The target is PTS sugar transporter subunit IIB from Thermoactinomyces.

Target sequence (residues unprefixed): MKVLIVCAGGMSSAIVLKAIQLEAEKQGLPLTLKAIGAHELENELPDYDMALVAPQIRHRFVSLSDIGKKLNKKVQLIPSTGYTPMGAPSVIEMIKKELS

Starting antibody Fv (heavy chain H: and light chain L:, each numbered sequentially): VH: QVQLVQSGAEVKKPGSSVKVSCKAFGGSFSNLVISWVRQAPGQGLEWMGRIALSTGATNYAQKFQGRVTLIADKSTNTAYMELSSLRSEDTAVYYCAGRNSRKGSAYQHIWGQGTMVTVSS VL: DIQMTQSPSSLSASVGDRVTITCRASQGVDIDLAWYQQKPEKAPKSLIYAARYLASGVPSRFSGSGSGTDFTLTISSLQPEDFATYYCQQDDFRPRTFGGGTKVEIK

Computed backbone of the complex, before any changes:
Amino acid sequence: MKVLIVCAGGMSSAIVLKAIQLEAEKQGLPLTLKAIGAHELENELPDYDMALVAPQIRHRFVSLSDIGKKLNKKVQLIPSTGYTPMGAPSVIEMIKKELS
Amino acid sequence: QVQLVQSGAEVKKPGSSVKVSCKAFGGSFSNLVISWVRQAPGQGLEWMGRIALSTGATNYAQKFQGRVTLIADKSTNTAYMELSSLRSEDTAVYYCAGRNSRKGSAYQHIWGQGTMVTVSS
Amino acid sequence: DIQMTQSPSSLSASVGDRVTITCRASQGVDIDLAWYQQKPEKAPKSLIYAARYLASGVPSRFSGSGSGTDFTLTISSLQPEDFATYYCQQDDFRPRTFGGGTKVEIK
């Protein structure tokens, strides 16, 4: 599973990304995460399975989702409760539902 | 499983162009991302670029920008790599490598058999 | 461009030996690293993806480890069919870049 995290300016909370990565490792799920900015999505998404949109840029979600439809790739919004270290299991469930 | 079959070996003169084909069998063509990688005799692997077959979206290594063109032909399930202004240092085996980007297969590549292109005067 | 430095460039080993090949990225690539095996006059074959996961049909004597900048491919008990050149590749940054290769020769 190769998953993009779309966030402001291509920066994301290293703690949140690490928590998601550790949860994937705990479950034995191969997971690559890459943080990108919104302007990079169309160019990056062909090489990835899906994208997740950080809640901080939810105002961009409709345009980002349209890019996903054009590429036949899923783009989903992470709820605010999911974008915390404690929310990592729920993010992993979002990923598993889209890839199963 | 997707299978990629490439066109046959070519001998070209400096300054000309070559167009290598990569035909996909046994899968959805439009779900593929096709990368092109070359290997000069006795040398390592060099990534040239890739094309997303769903949209025709391309990405090129800067070294090849302006000389390489990647093309998708959905009607024949064939991807093409065209390299122009050939030089002797372009002598290499050219591989296409496919990545099916659905259901978690983005890590896995299916490689074509390679196409030898020899540039000599 | 991310430079991928493989070490050693070549090695000779006996059947049954443990072989270790290293790959270093010029900047962090997380776990987005693949290993390929290439035999003479053949296309590369996927061995390892996401730093440590075996590709389909790859024997369990192959393993990968590492994250960030430092990665290792290990063959726990070298077999005659493992004579090949091994390449790492990062797939985190464009252009995708390969290491220089490690040629494994059987004594």

Every structure and outcome here comes from computation rather than measurement.

Q: Can you tell me whether H:Ser101 to Glu with L:Asp32 to Trp leaves predicted binding better or worse than in the starting design, our reference?

A: Far worse. L:Asp32 forms a salt bridge with Lys2 and rests against Thr32. Tryptophan removes that charge, while the glutamate may repel nearby Asp49. Either could be responsible, and the candidate cannot be placed reliably on the target.

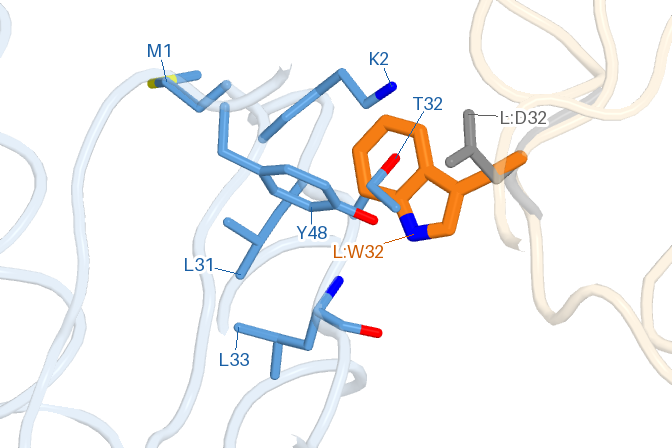
L:Asp32 to Trp overlaid on the reference pose near Lys2 and Thr32, with the old side chain gray, the new orange and target residues blue. Throughout, dashed lines are the polar contacts of just the one model drawn; the discussion ignores those that don't recur across predictions.

Q: Would swapping the reference for the L:Ile31 to Asp candidate be expected to improve our hit?

A: No, a large setback. The isoleucine lies against the target's Leu31, and aspartate yields no dependable pose. A charge probably suits this hydrophobic contact poorly.

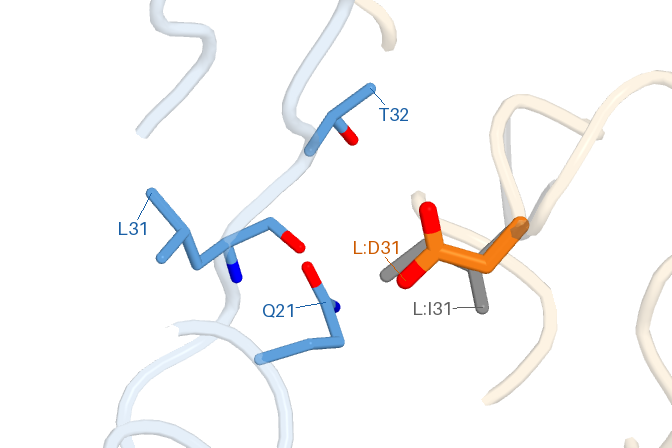
L:Ile31 to Asp overlaid on the reference pose near the target's Gln21, Leu31 and Thr32.

Q: Does H:Arg50 to His with H:Asn59 to His give better predicted affinity than the reference has?

A: No, far poorer, and the binding mode becomes uncertain. H:Arg50 pairs with Asp47, touches Pro46 and hydrogen-bonds to the Asn43 backbone, whereas H:Asn59 only grazes Asn43. A shorter, mostly neutral histidine probably cannot replace the arginine, though neither mutation is tested alone.

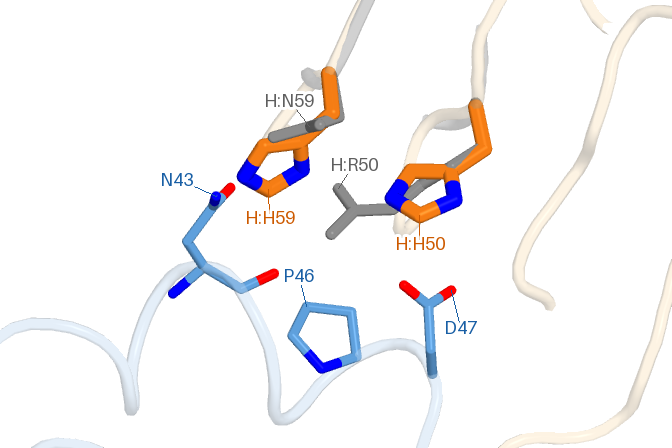
H:Arg50 to His and H:Asn59 to His overlaid on the reference pose near Asn43, Pro46 and Asp47.

Q: Does L:Arg52 to Lys leave modelled binding better or worse?

A: Neither; it looks about equal, so the reference stays. Arginine's salt bridge with Glu25 disappears and lysine finds no lasting partner, suggesting that this bridge contributes little.

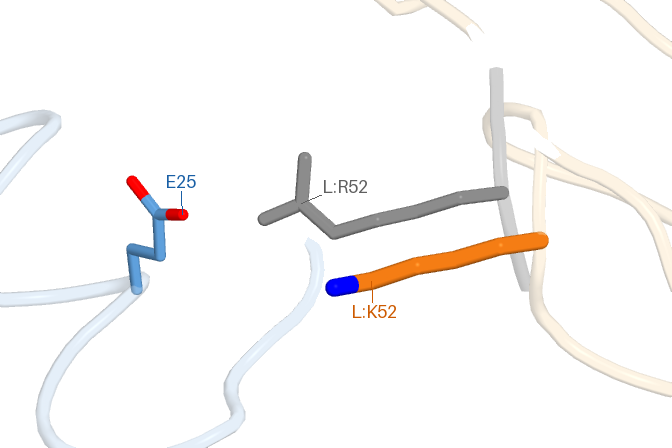
L:Arg52 to Lys beside Glu25.

Q: Would adopting L:Ile31 to Leu with L:Asp92 to Phe improve our hit's predicted binding?

A: Yes, a large improvement, and this becomes the reference. L:Phe92 keeps the backbone hydrogen bond to Lys34 and adds packing, plausibly ring against lysine hydrocarbon. L:Leu31 touches Gln21 instead of the target's Leu31. Elsewhere, L:Asp32 gains a hydrogen bond to Thr32, while some heavy-chain contacts with Pro46, Lys70 and Asn72 lapse. The mutations' contributions cannot be separated.

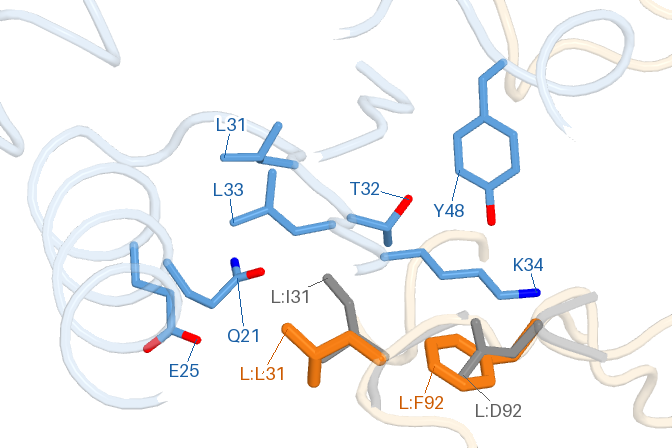
L:Ile31 to Leu and L:Asp92 to Phe with the target's Gln21, Leu31, Thr32 and Lys34.

Q: Does H:Val33 to Pro with L:Tyr53 to Trp give better computed affinity?

A: Yes, better, and both are carried forward. The larger ring extends tyrosine's contact with Leu29 and Pro30 to Gly28. Proline, like valine, only brushes Pro46 and Asp47. H:Arg99 also settles against Lys2, while H:Tyr107 loses hydrogen bonds to the target backbone, so the source of the gain is unclear.

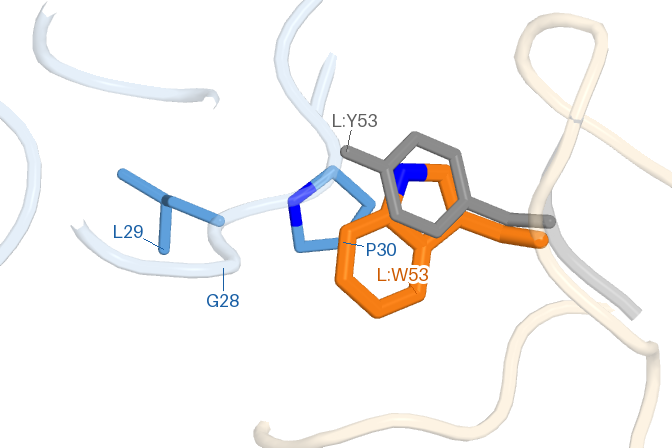
L:Tyr53 to Trp beside Gly28, Leu29 and Pro30.

Q: Is predicted binding better or worse after H:Arg50 to Lys with L:Tyr49 to Lys?

A: Far worse. H:Lys50 retains the Asp47 salt bridge but leaves Pro46, and the framework residue L:Lys49 still touches Pro30. Lysine may substitute poorly for either flat side-chain group, but these modest contact changes do not explain so large a drop.

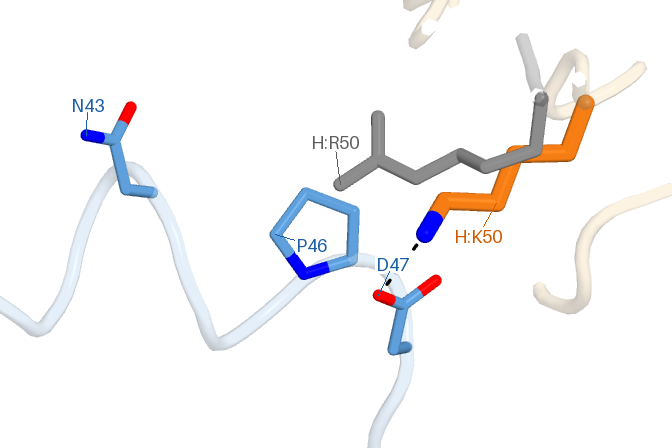
H:Arg50 to Lys near Asn43, Pro46 and Asp47.

Q: Would switching to the candidate with H:Asn31 to Asp and H:Lys103 to Gln be a predicted improvement?

A: No, a lateral change, and it is not kept. Aspartate, like asparagine, hydrogen-bonds with Asn72 and, through its backbone, Lys73. Glutamine trades contact with the target's Ser100 for a glancing touch on Leu99, apparently at little cost.

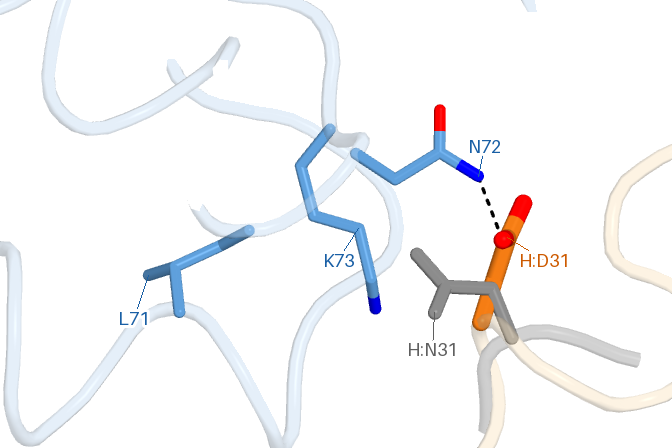
H:Asn31 to Asp near Leu71, Asn72 and Lys73.

Q: Does H:Ser105 to Phe give better predicted affinity than the reference has?

A: Yes, better, making this the new reference. The serine, in CDR-H3, has no stable contact. Phenylalanine nestles among the target's Met1, Leu29, Pro30, Leu31, Ile95, Lys96 and Leu99, and its backbone hydrogen-bonds to that of Met1. Covering this largely hydrophobic patch probably explains the gain.

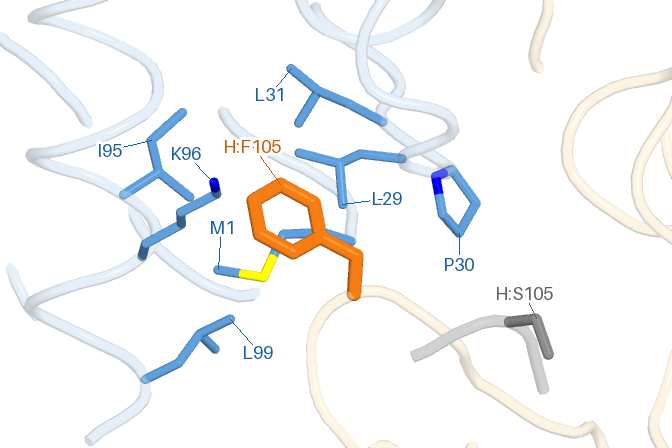
H:Ser105 to Phe among the target's Met1, Leu29, Pro30, Leu31, Ile95 and Leu99, with the old binder overlaid on the new pose.

Q: Can you tell me whether H:Arg99 to His with L:Arg52 to Gly leaves modelled binding better or worse?

A: Far worse. H:Arg99 pairs with Asp49, hydrogen-bonds to the Asp47 backbone and leans on Lys2. Histidine does none of this, and the bridge from L:Asp32 to Lys2 also breaks. Glycine gives up Glu25, but lysine did so harmlessly, which points toward the histidine without excluding a cost from glycine's flexibility.

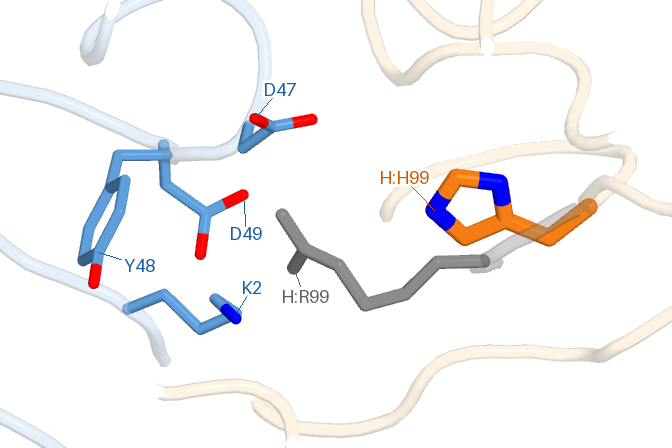
H:Arg99 to His near Lys2, Asp47 and Asp49.

Q: Would taking H:Ser101 to Leu with H:Tyr107 to Glu be expected to improve our hit?

A: No, it is a sideways move. Leucine reaches Met1 and Leu99 where serine had no steady partner, while glutamate loses most of tyrosine's contact with Lys2. The effects may cancel, or both may be small.

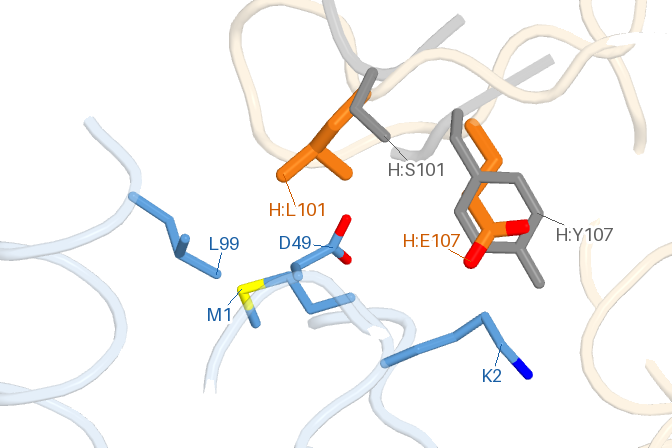
H:Tyr107 to Glu and H:Ser101 to Leu near Met1, Lys2, Asp49 and Leu99.

Q: Does H:Ser54 to Tyr with H:Ser101 to Leu raise computed affinity?

A: No, it stays about equal. Tyrosine turns a faint touch on Asn72 into packing, and leucine meets Met1 and Leu99. However, H:Arg99 loses its Asp49 bridge and H:Phe105 leaves Pro30, possibly offsetting the additions.

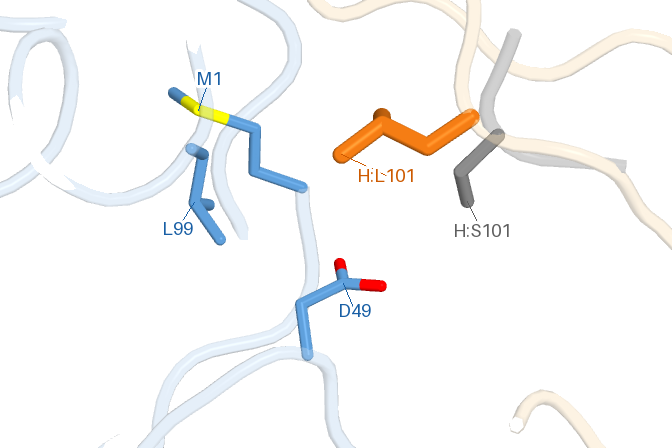
H:Ser101 to Leu near Met1, Asp49 and Leu99.

Q: Does H:Thr55 to Ser with L:Asp30 to Gly leave predicted binding better or worse?

A: Neither; it looks much the same. Removing threonine's methyl group loosens contact with Leu71, and glycine gives up a marginal touch on Leu33. Both contacts seem peripheral.

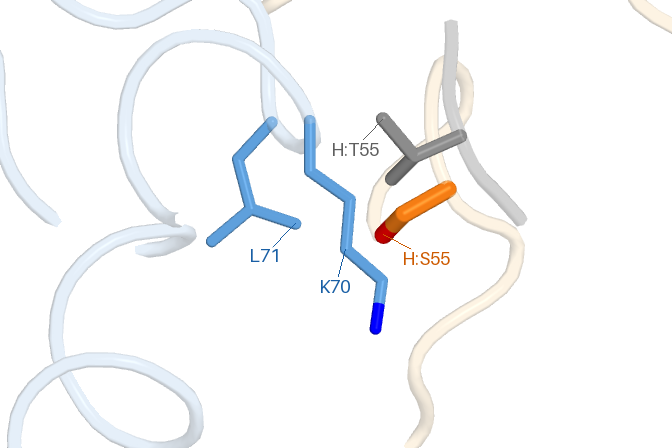
H:Thr55 to Ser beside Lys70 and Leu71.

Q: Would swapping the reference for the H:Arg99 to Glu candidate improve modelled binding?

A: No, a large setback, with no reliable pose. An acid replaces the arginine that engaged Asp49 and the Asp47 backbone, probably turning attraction into repulsion. Here the effect belongs to this position alone.

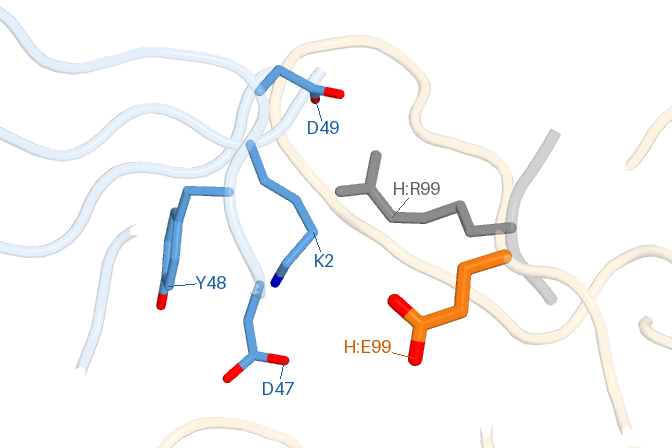
H:Arg99 to Glu overlaid on the reference pose near Lys2, Asp47 and Asp49.

Q: Does H:Ser54 to Tyr with H:Ala57 to Ile give better predicted affinity?

A: No, about equal. Tyrosine again rests on Asn72, while isoleucine only skims Pro46, as alanine did, and Leu71. Extra bulk on this part of CDR-H2 appears to buy little.

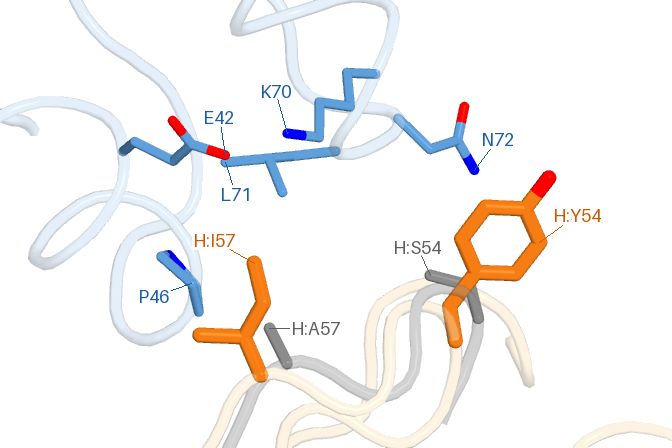
H:Ser54 to Tyr and H:Ala57 to Ile near Pro46, Leu71 and Asn72.

Q: Is computed binding better or worse after L:Tyr49 to His with L:Phe92 to Leu?

A: Far worse. Histidine still meets Pro30, and leucine keeps both packing and the backbone hydrogen bond with Lys34, although H:Phe105 slips off the target's Leu31. The contacts explain little; a larger aromatic surface may matter at either site.

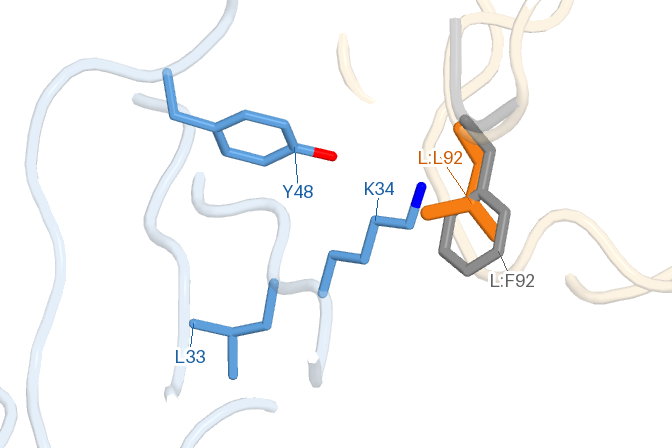
L:Phe92 to Leu near Leu33, Lys34 and Tyr48.

Q: Would adopting H:Ser101 to Leu with L:Trp53 to Tyr be a predicted improvement?

A: No, a lateral change. Leucine picks up Leu99. Tyrosine loses Gly28 but keeps Leu29 and Pro30, adding a hydrogen bond to the Leu29 backbone that may compensate for its smaller ring.

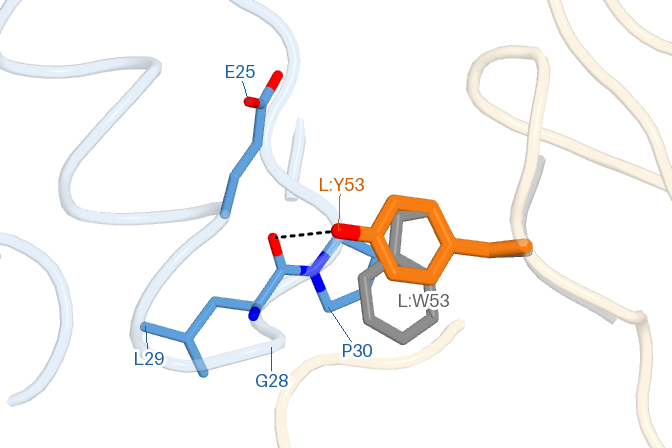
L:Trp53 to Tyr near Gly28, Leu29 and Pro30.

Q: Does H:Ser101 to Leu alone give better modelled affinity than the reference has?

A: No, about equal. Leucine gains Asp49 and Leu99, but H:Arg99 loses its Asp49 bridge and H:Phe105 some of its packing, which looks like an even trade. This also suggests that restoring L:Tyr53 in the previous candidate costs little.

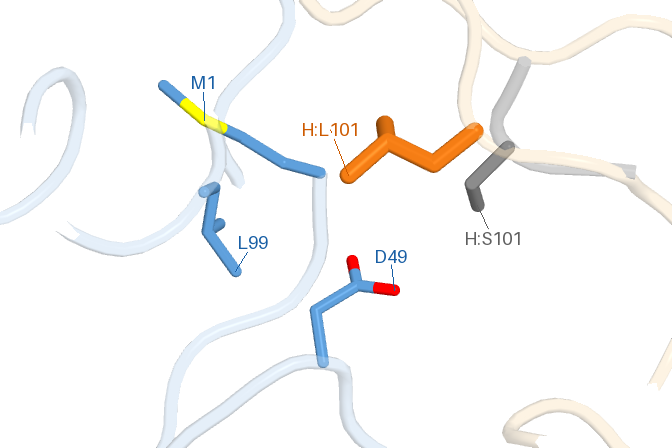
H:Ser101 to Leu beside Met1, Asp49 and Leu99.

The best design carries H:Val33 to Pro, H:Ser105 to Phe, L:Ile31 to Leu, L:Tyr53 to Trp and L:Asp92 to Phe. Its interface is confidently modelled, and it is predicted to bind far better than the start.

Its sequence: VH: QVQLVQSGAEVKKPGSSVKVSCKAFGGSFSNLPISWVRQAPGQGLEWMGRIALSTGATNYAQKFQGRVTLIADKSTNTAYMELSSLRSEDTAVYYCAGRNSRKGFAYQHIWGQGTMVTVSS VL: DIQMTQSPSSLSASVGDRVTITCRASQGVDLDLAWYQQKPEKAPKSLIYAARWLASGVPSRFSGSGSGTDFTLTISSLQPEDFATYYCQQDFFRPRTFGGGTKVEIK

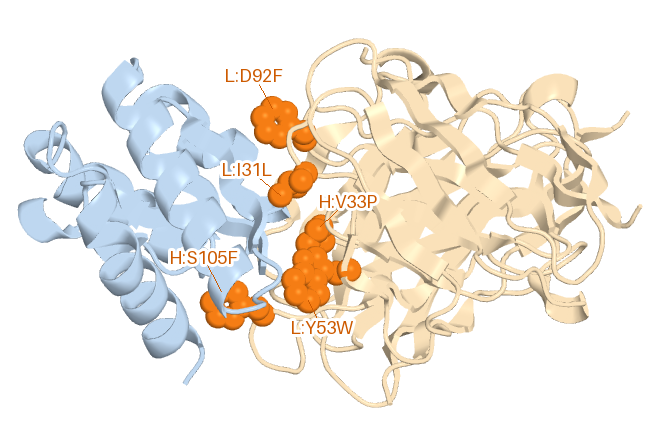
The final complex, with the target pale blue, the binder pale orange and side chains that differ from the start as orange spheres.

Against this target, the predictions favor complementary charges combined with aromatic packing. The acidic stretch of Glu44, Asp47 and Asp49 is met by H:Arg50, H:Arg99, L:Arg94 and L:Arg96, while Lys2 pairs with L:Asp32 and L:Asp91. Evidence is firmest for H:Arg99; the roles of L:Asp91, L:Arg94 and L:Arg96 rest on modelled contacts alone.

For packing, they favor H:Phe105 in the hydrophobic patch around Met1, Leu29 and Ile95, and a nonpolar side chain such as L:Leu31. Paired mutations also support L:Phe92 against Lys34, and L:Tyr49 with either L:Trp53 or L:Tyr53 over Pro30.

They argue against acids in place of H:Arg99 or L:Leu31, and suggest caution in replacing H:Arg50 or L:Asp32, or in shrinking L:Tyr49 or L:Phe92. Added bulk near Leu71 and Asn72 offers little predicted benefit, as do new contacts that displace existing ones.